The target is a ribosomal subunit interface protein from Gammaproteobacteria, possibly a single domain of it: MHIEIQSRDQPLDTALRAHIERRLGFALGRFSNRINRVEVTLSNLNGPRGGVDQHCQIRVAAGRLPTLVVEETAAELGAAIDRAVDRCGRNLARQVSRERNFSRDAWPVGDASSI

The starting design is a 94-residue minibinder: HSLEELAEMALEEDLRLMREFGEDWEEEKEELVEENGRENPAVYIEYIEDASIFLSNWIEDLVEEYGAEVPLVQEFQALAEEILERMIEIAEAH

Folding the sequences together gives this model.
Amino acid sequence: MHIEIQSRDQPLDTALRAHIERRLGFALGRFSNRINRVEVTLSNLNGPRGGVDQHCQIRVAAGRLPTLVVEETAAELGAAIDRAVDRCGRNLARQVSRERNFSRDAWPVGDASSI
Amino acid sequence: HSLEELAEMALEEDLRLMREFGEDWEEEKEELVEENGRENPAVYIEYIEDASIFLSNWIEDLVEEYGAEVPLVQEFQALAEEILERMIEIAEAH
């Protein structure tokens, strides 16, 4: 699993990099055989009230699955990172689960819209 | 299916995924926690902390989307607590 981390508005120190990599390993590690690349982008955003929000975007390229993109904002950068990372893990798990179910069900007969 | 039925199906999908997370963790991490608990306790404490963060963020998203009083969301909260309790019990068993 290849991890790239970019920080646009703050230095990316060793502790922050290690935290991001550890959290990604926990949330995505069971899918590492499917993951080609994880791209993390950290930045600051001006809030509507004039404050500064911390922003984390994560892009996951996983084999033939659609590119997963998650964005989170929070007052603290660590919180934005943790929420984004954990949502990536959950969203990837959903995609993998749906891929398995779609392959077993006759398409489009499994469509829940039928009455 | 109505919109309400589709929402319940999505919640039940997530409930299955959280249960799978707990079962997968229990099988793989139980052995790792046991080994590291004997040689380096900080390692398995770190795993428990990561699991706590992960499950807490999952619950927060479900509460924001569906509401804390929805019965299936309450089942999520109970399941997450059970998973964490089992992790702690395994750490204490050596």
């Amino acid at each position: 699993m290849h991890i790239e981390i970019q920080s646009r508005d703050q230095p990316l120190d060793t502790a922050l990099r290690a935290h991001i990599e550890r959290r990604l390993g926990f949330a995505l590690g069971r899918f590492s055989n499917r993951i080609n690349r994880v791209e993390v982008t950290l930045s600051n955003l001006n809030g509507p009230r004039g404050g500064v929000d911390q922003h984390c975007q994560i892009r996951v390229a996983a084999g033939r699955l659609p590119t997963l993109v998650v964005e989170e904002t929070a007052a603290e950068l660590g919180a934005a990172i943790d929420r984004a990372v954990d949502r990536c893990g959950r969203n990837l798990a959903r995609q993998v689960s749906r891929e398995r179910n779609f392959s077993r069900d006759a398409w489009p007969v499994g469509d829940a819209s039928s009455i | 299916h109505s919109l309400e039925e589709l929402a319940e199906m999505a919640l039940e999908e997530d409930l299955r995924l959280m249960r799978e997370f707990g079962e997968d963790w229990e099988e793989e991490k139980e052995e790792l926690v046991e080994e590291n608990g004997r040689e380096n306790p900080a390692v398995y404490i770190e795993y428990i902390e990561d699991a706590s963060i992960f499950l807490s963020n999952w619950i927060e998203d479900l509460v924001e989307e569906y509401g804390a009083e929805v019965p299936l969301v309450q089942e999520f909260q109970a399941l997450a607590e059970e998973i964490l309790e089992r992790m702690i019990e395994i750490a204490e068993a050596h």

The site is mostly helical and rich in arginine. The binder's first helix faces target F26, R30, A93, R94 and R98, while its second crosses R22, R23, F26, A27, D82, R83, D86, R87 and R90. All structures here are models, and every effect on binding is computed from them rather than measured. Each round is compared with the reference, the best design so far. Mutations always belong to the binder, and their contact partners to the target.

What happens with D14→E and E49→Q, when D14 forms a salt bridge with R94 and E49 has no lasting contact? Predicted affinity is essentially unchanged, so the starting design remains the reference. E14 keeps the bridge, suggesting that either acid can serve, and Q49 stays unengaged. Elsewhere, binder E13 and E64 lose their bridges to R98 and R83.

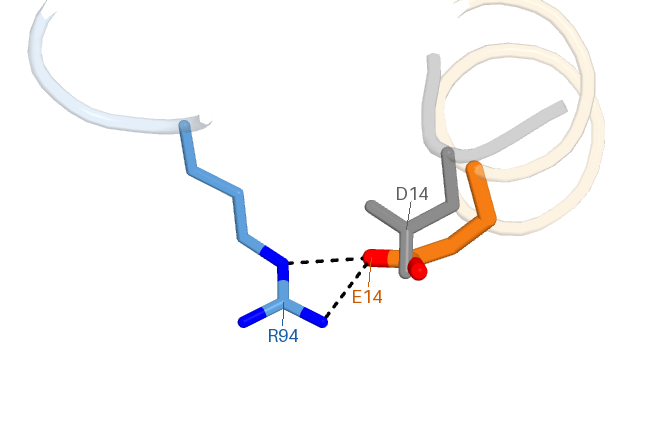
D14→E beside target R94, with the old side chain gray, the new one orange and the target blue. The close-ups each come from a single predicted structure, whose polar contacts are dashed; the text counts only contacts that most of the models share.

How about F21→E with D24→H, where F21 rests against F26 and D24 pairs with R30? Predicted affinity rises, and this variant becomes the reference. E21 takes over the R30 salt bridge, while H24 lies against that arginine. Binder W25 now meets F26 and binder F54 reaches G89, although E64 loses R83. Engaging R30 through both charge and packing may explain the gain, but neither mutation can claim it alone.

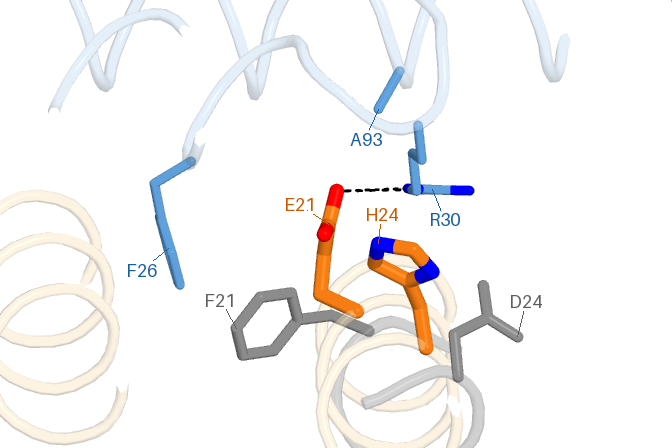
F21→E and D24→H with target F26, R30 and A93.

H24 leans on R30, and I53 sits against R23 and D82. What follows from H24→Y and I53→Y? The pair is predicted to bind worse. Y24 keeps R30 and hydrogen-bonds to the G29 backbone, but Y53 retains only D82, and binder N57 loses R83. A bulky ring at 53 may disturb the fit, though the two effects cannot be separated.

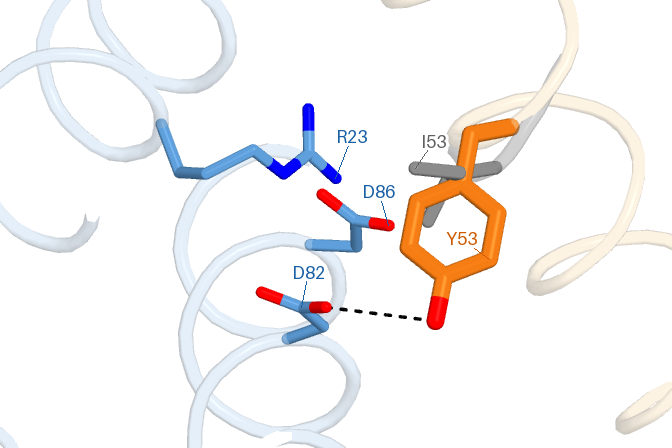
I53→Y with target R23, D82 and D86.

D61 makes salt bridges with R87 and R90. What does D61→N do? Predicted affinity falls. N61 holds no persistent contact, and the binder adopts a different pose. Asparagine is about the size of aspartate but neutral, so the charge probably helps anchor this helix.

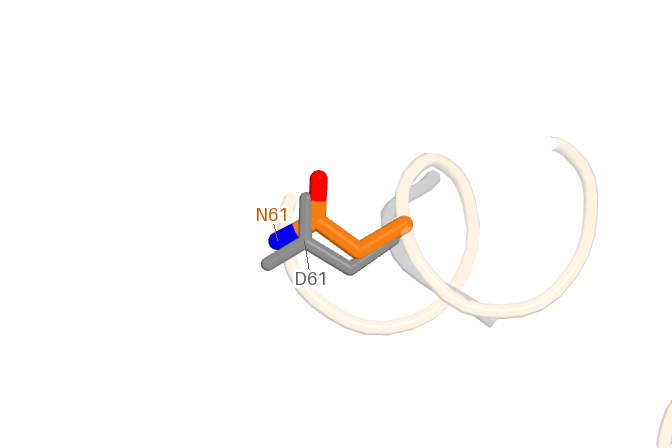
D61→N, with the old binder overlaid on the new pose.

F54 nestles among F26, A27, D86, G89 and R90. How does F54→R fare? It is predicted to bind far more weakly. R54 hydrogen-bonds to the D86 backbone and keeps F26 and G89, but loses A27 and R90. A flexible, charged chain probably fills this hollow less well than a flat ring does.

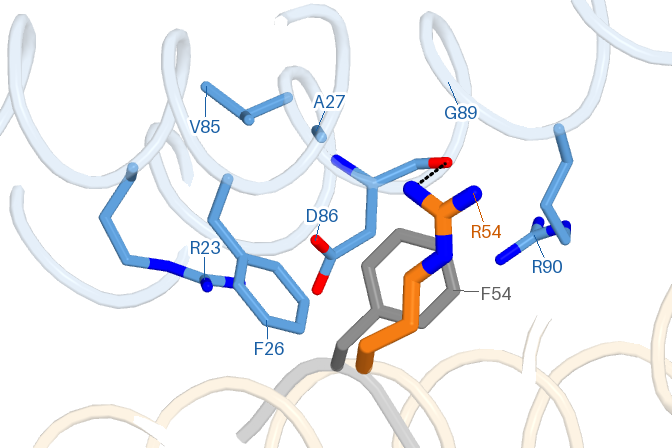
F54→R with target R23, F26, A27, D86, G89 and R90.

And if F54→L replaces that ring while D61→S replaces the partner of R87 and R90? Predicted affinity decreases sharply. L54 reaches F26, A27 and D86 but misses G89 and R90, and S61 only grazes R90. Both mutations loosen the hold on R90, a plausible shared cause.

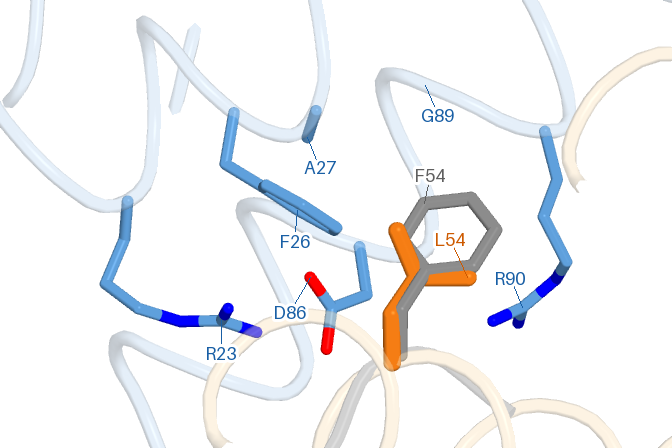
F54→L with target R23, F26, A27, D86, G89 and R90.

What comes of E13→D, which shortens the acid paired with R98? Predicted binding stays about level, and the reference stands. D13 no longer holds the target, so this bridge appears to contribute little.

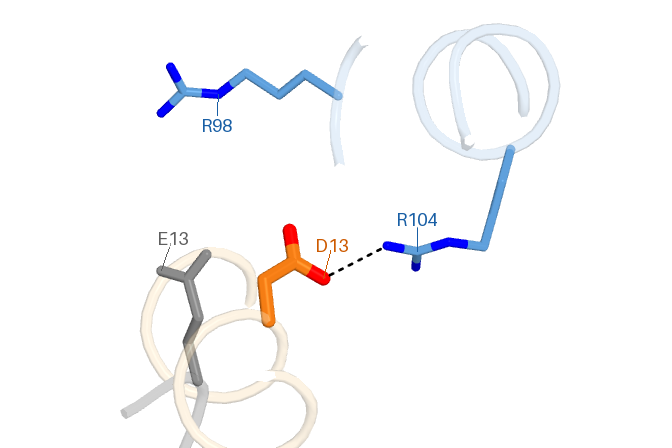
E13→D with target R98 and R104.

N57 touches R83 and hydrogen-bonds to D86. What does the extra methylene of N57→Q bring? The variant is predicted to bind much worse. Q57 still touches both residues, but the hydrogen bond is gone, and binder I53 loses R23. The longer chain probably puts its amide out of register with D86.

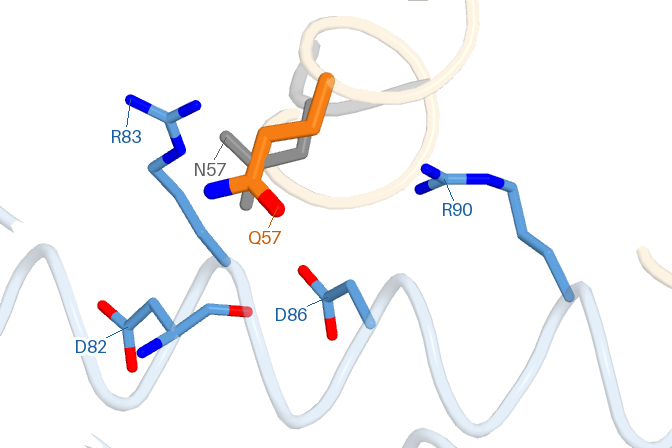
N57→Q with target D82, R83, D86 and R90.

In the reference, E20 pairs with R100, and D61 with R87 and R90. What about E20→A together with D61→S? Predicted affinity drops steeply. Neither new residue keeps a contact, and the pose changes. This echoes D61→N, although the loss at position 20 may add to the effect.

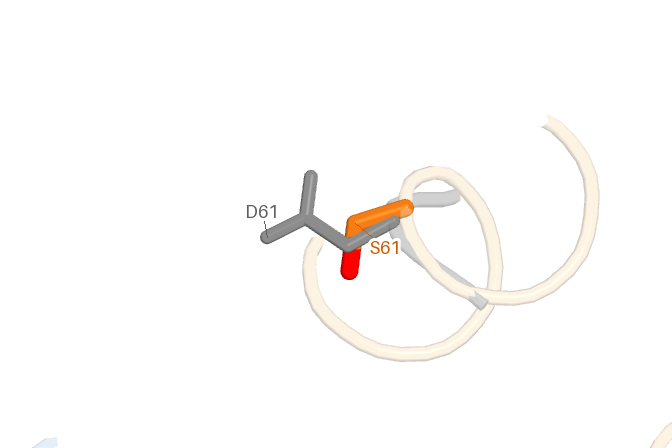
D61→S, with the old binder overlaid on the new pose.

Y47 and A51 both border F26. How do Y47→L and A51→I affect binding? The prediction hardly moves, and neither is kept. L47 and I51 both still touch F26, while binder F54 loses A27 and G89. The rim around F26 seems to accept different hydrophobic shapes.

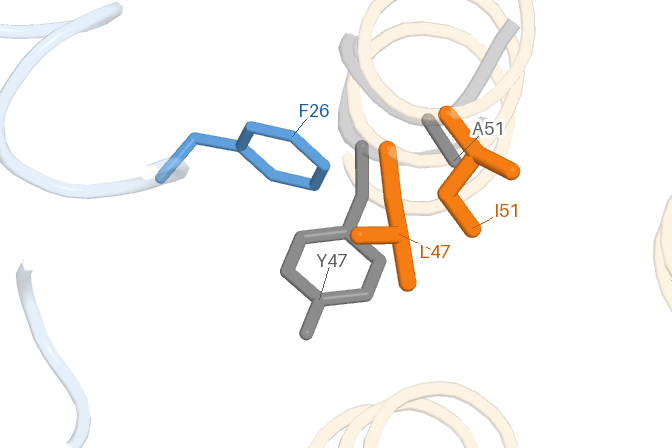
Y47→L and A51→I beside target F26.

W25 lies against F26, and E46 forms a salt bridge with R22. Where do W25→H and E46→R lead? Together they are expected to hurt badly. The binder cannot be placed reliably, so its new contacts are unknown. Repulsion between R46 and R22 is plausible, as is poorer coverage of F26 by the smaller ring.

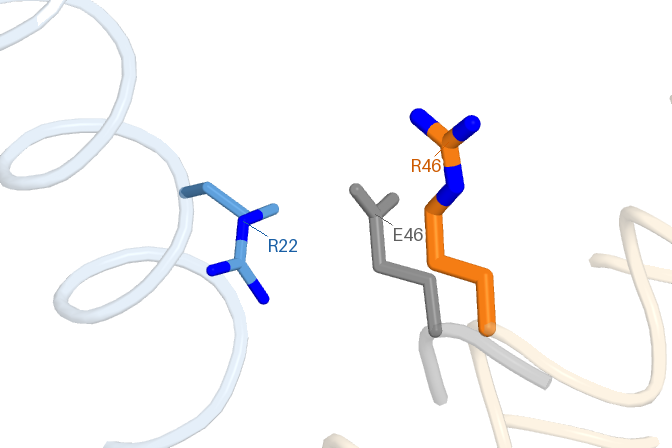
E46→R near target R22, with the variant overlaid on the earlier design's pose.

Returning to N57, with its R83 contact and hydrogen bond to D86, what does N57→H do? It is predicted to bind about as well as the reference, which stays. H57 preserves both interactions and also touches D82. Histidine can evidently donate the hydrogen bond that glutamine missed, which may be why it is tolerated.

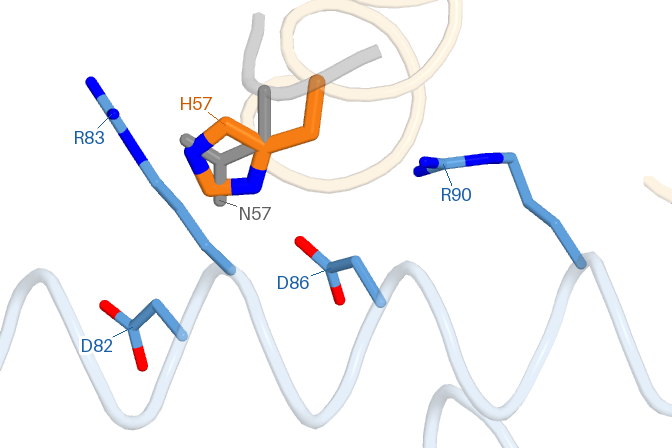
N57→H with target D82, R83, D86 and R90.

What if F54→L and N57→Q come together, changing the ring between F26 and R90 and the hydrogen-bond donor to D86? Predicted affinity falls a long way. L54 again misses G89 and R90, and Q57 touches only R83. Since N57→Q was very costly alone, leucine's share remains uncertain.

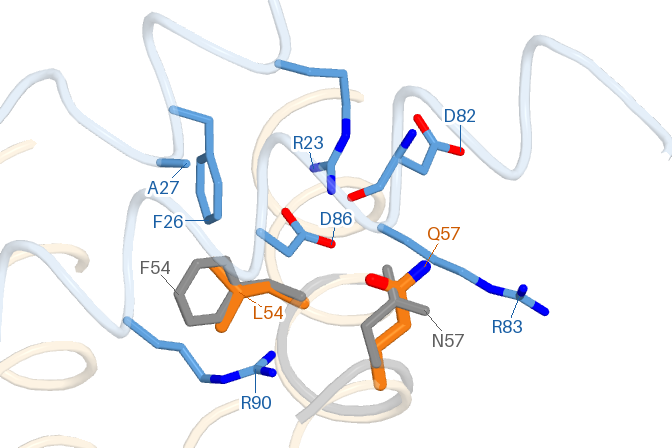
F54→L and N57→Q with target R23, F26, A27, D82, R83, D86 and R90.

L17 rests against R94. How does the larger side chain of L17→Y do there? It is predicted to bind more weakly. Y17 finds no stable contact, binder E20 loses R100, and binder F54 loses G89. The ring may be too bulky to settle where leucine does.

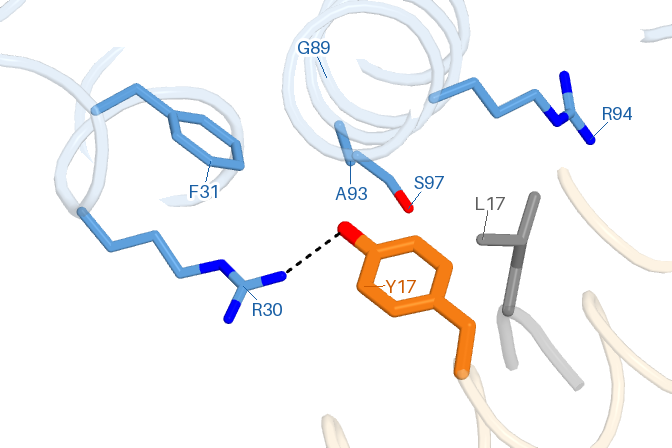
L17→Y with target R30, F31, G89, A93, R94 and S97.

N57 sits against R83 while hydrogen-bonding to D86. What is the effect of N57→E? Predicted affinity decreases greatly. E57 still touches R83 and D86, but loses the hydrogen bond and brings its negative charge close to D82 and D86. Even on an arginine-rich surface, an added acid can meet local repulsion.

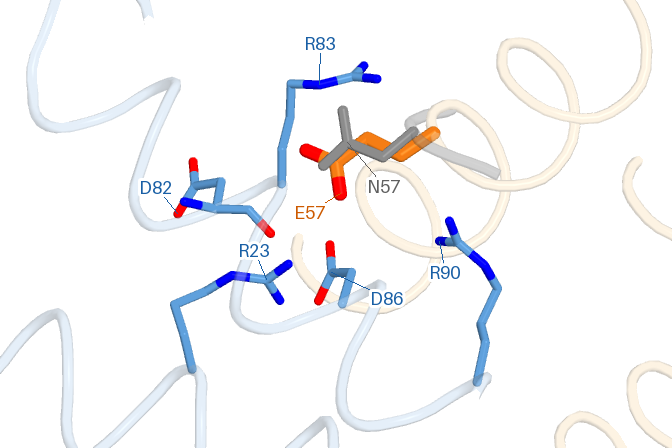
N57→E with target R23, D82, R83, D86 and R90.

I53 spans R23 and D82. What happens when I53→V makes it smaller? Predicted affinity holds roughly steady, leaving the reference in place. V53 keeps both contacts, so the extra carbon seems dispensable.

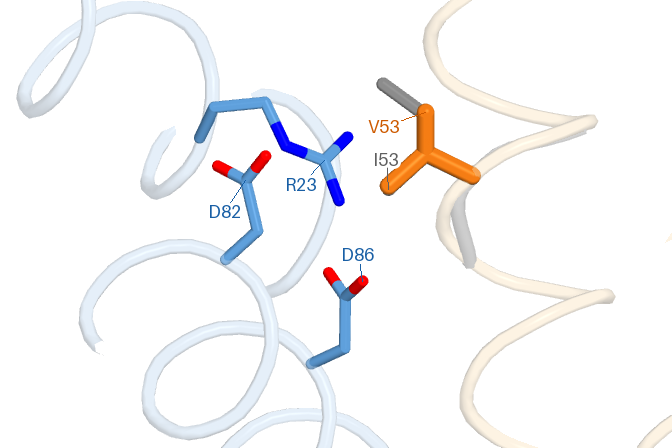
I53→V with target R23, D82 and D86.

And I53→L, which changes the branching of the side chain between R23 and D82? Again predicted binding is about the same, and the mutation is not kept. L53 touches both residues, suggesting that a modest aliphatic group is enough here, whatever its exact shape.

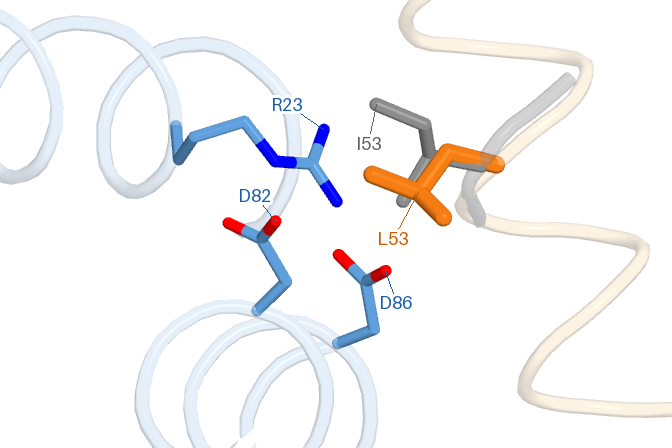
I53→L with target R23, D82 and D86.

What do E20→D and A51→I do, given that E20 pairs with R100 and A51 touches F26? They make no clear difference to predicted affinity and are set aside. D20 loses the bridge, while I51 stays against F26. The R100 bridge looks optional, unless the larger I51 compensates for it.

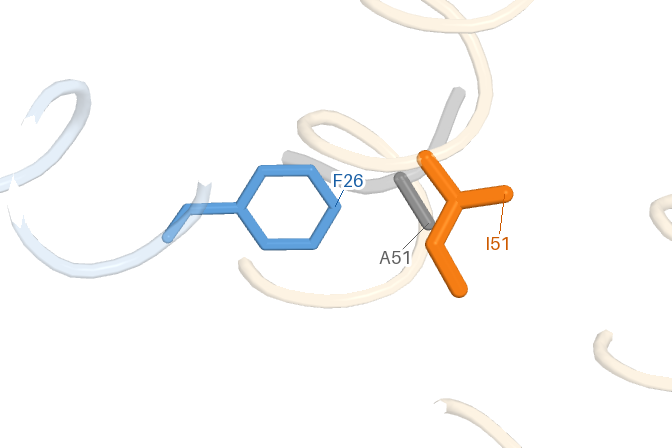
A51→I beside target F26.

K29, on the first helix, has no regular contact with the target. What does K29→L do? The variant is predicted to bind more tightly and becomes the reference. L29 does not engage the target either. Binder L17 gains A93, but that also happens in several variants predicted to bind worse, so the contacts do not explain the result. Removing a positive charge opposite a cationic target, or steadying the helix, might contribute.

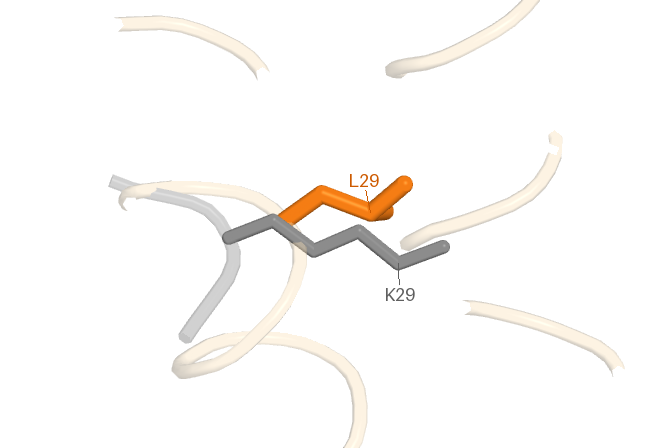
K29→L, with no target residue close enough to be drawn.

The best design overall carries F21→E, D24→H and K29→L, has a confidently modelled interface, and is predicted to bind far better than the start: HSLEELAEMALEEDLRLMREEGEHWEEELEELVEENGRENPAVYIEYIEDASIFLSNWIEDLVEEYGAEVPLVQEFQALAEEILERMIEIAEAH

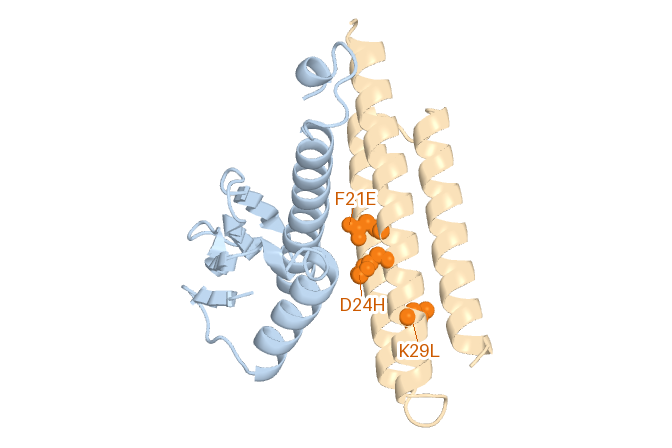
The final complex, with the target pale blue, the binder pale orange and the side chains that differ from the start as orange spheres.

So what does this target want from a binder? The predictions favor a core on the second helix: phenylalanine at 54 between target F26 and R90, asparagine or histidine at 57 to hydrogen-bond with target D86, and aspartate at 61 for target R87 and R90. On the first helix, they favor E21 with H24 around target R30, leucine over tyrosine at 17, and leucine over lysine at 29.

The best model also keeps binder W25 against target F26, and binder E46 and D50 paired with the R22 and R23 patch, though none of these is tested alone. There is more freedom in the hydrophobic residues at 47 and 51, the aliphatic residue at 53, and the length of the acids at 13, 14 and 20.

The predictions argue against arginine at 54, glutamine or glutamate at 57, and loss of the charge at 61. Leucine at 54, tyrosines at 24 and 53, histidine at 25 and arginine at 46 also deserve caution, although each appears only alongside another mutation.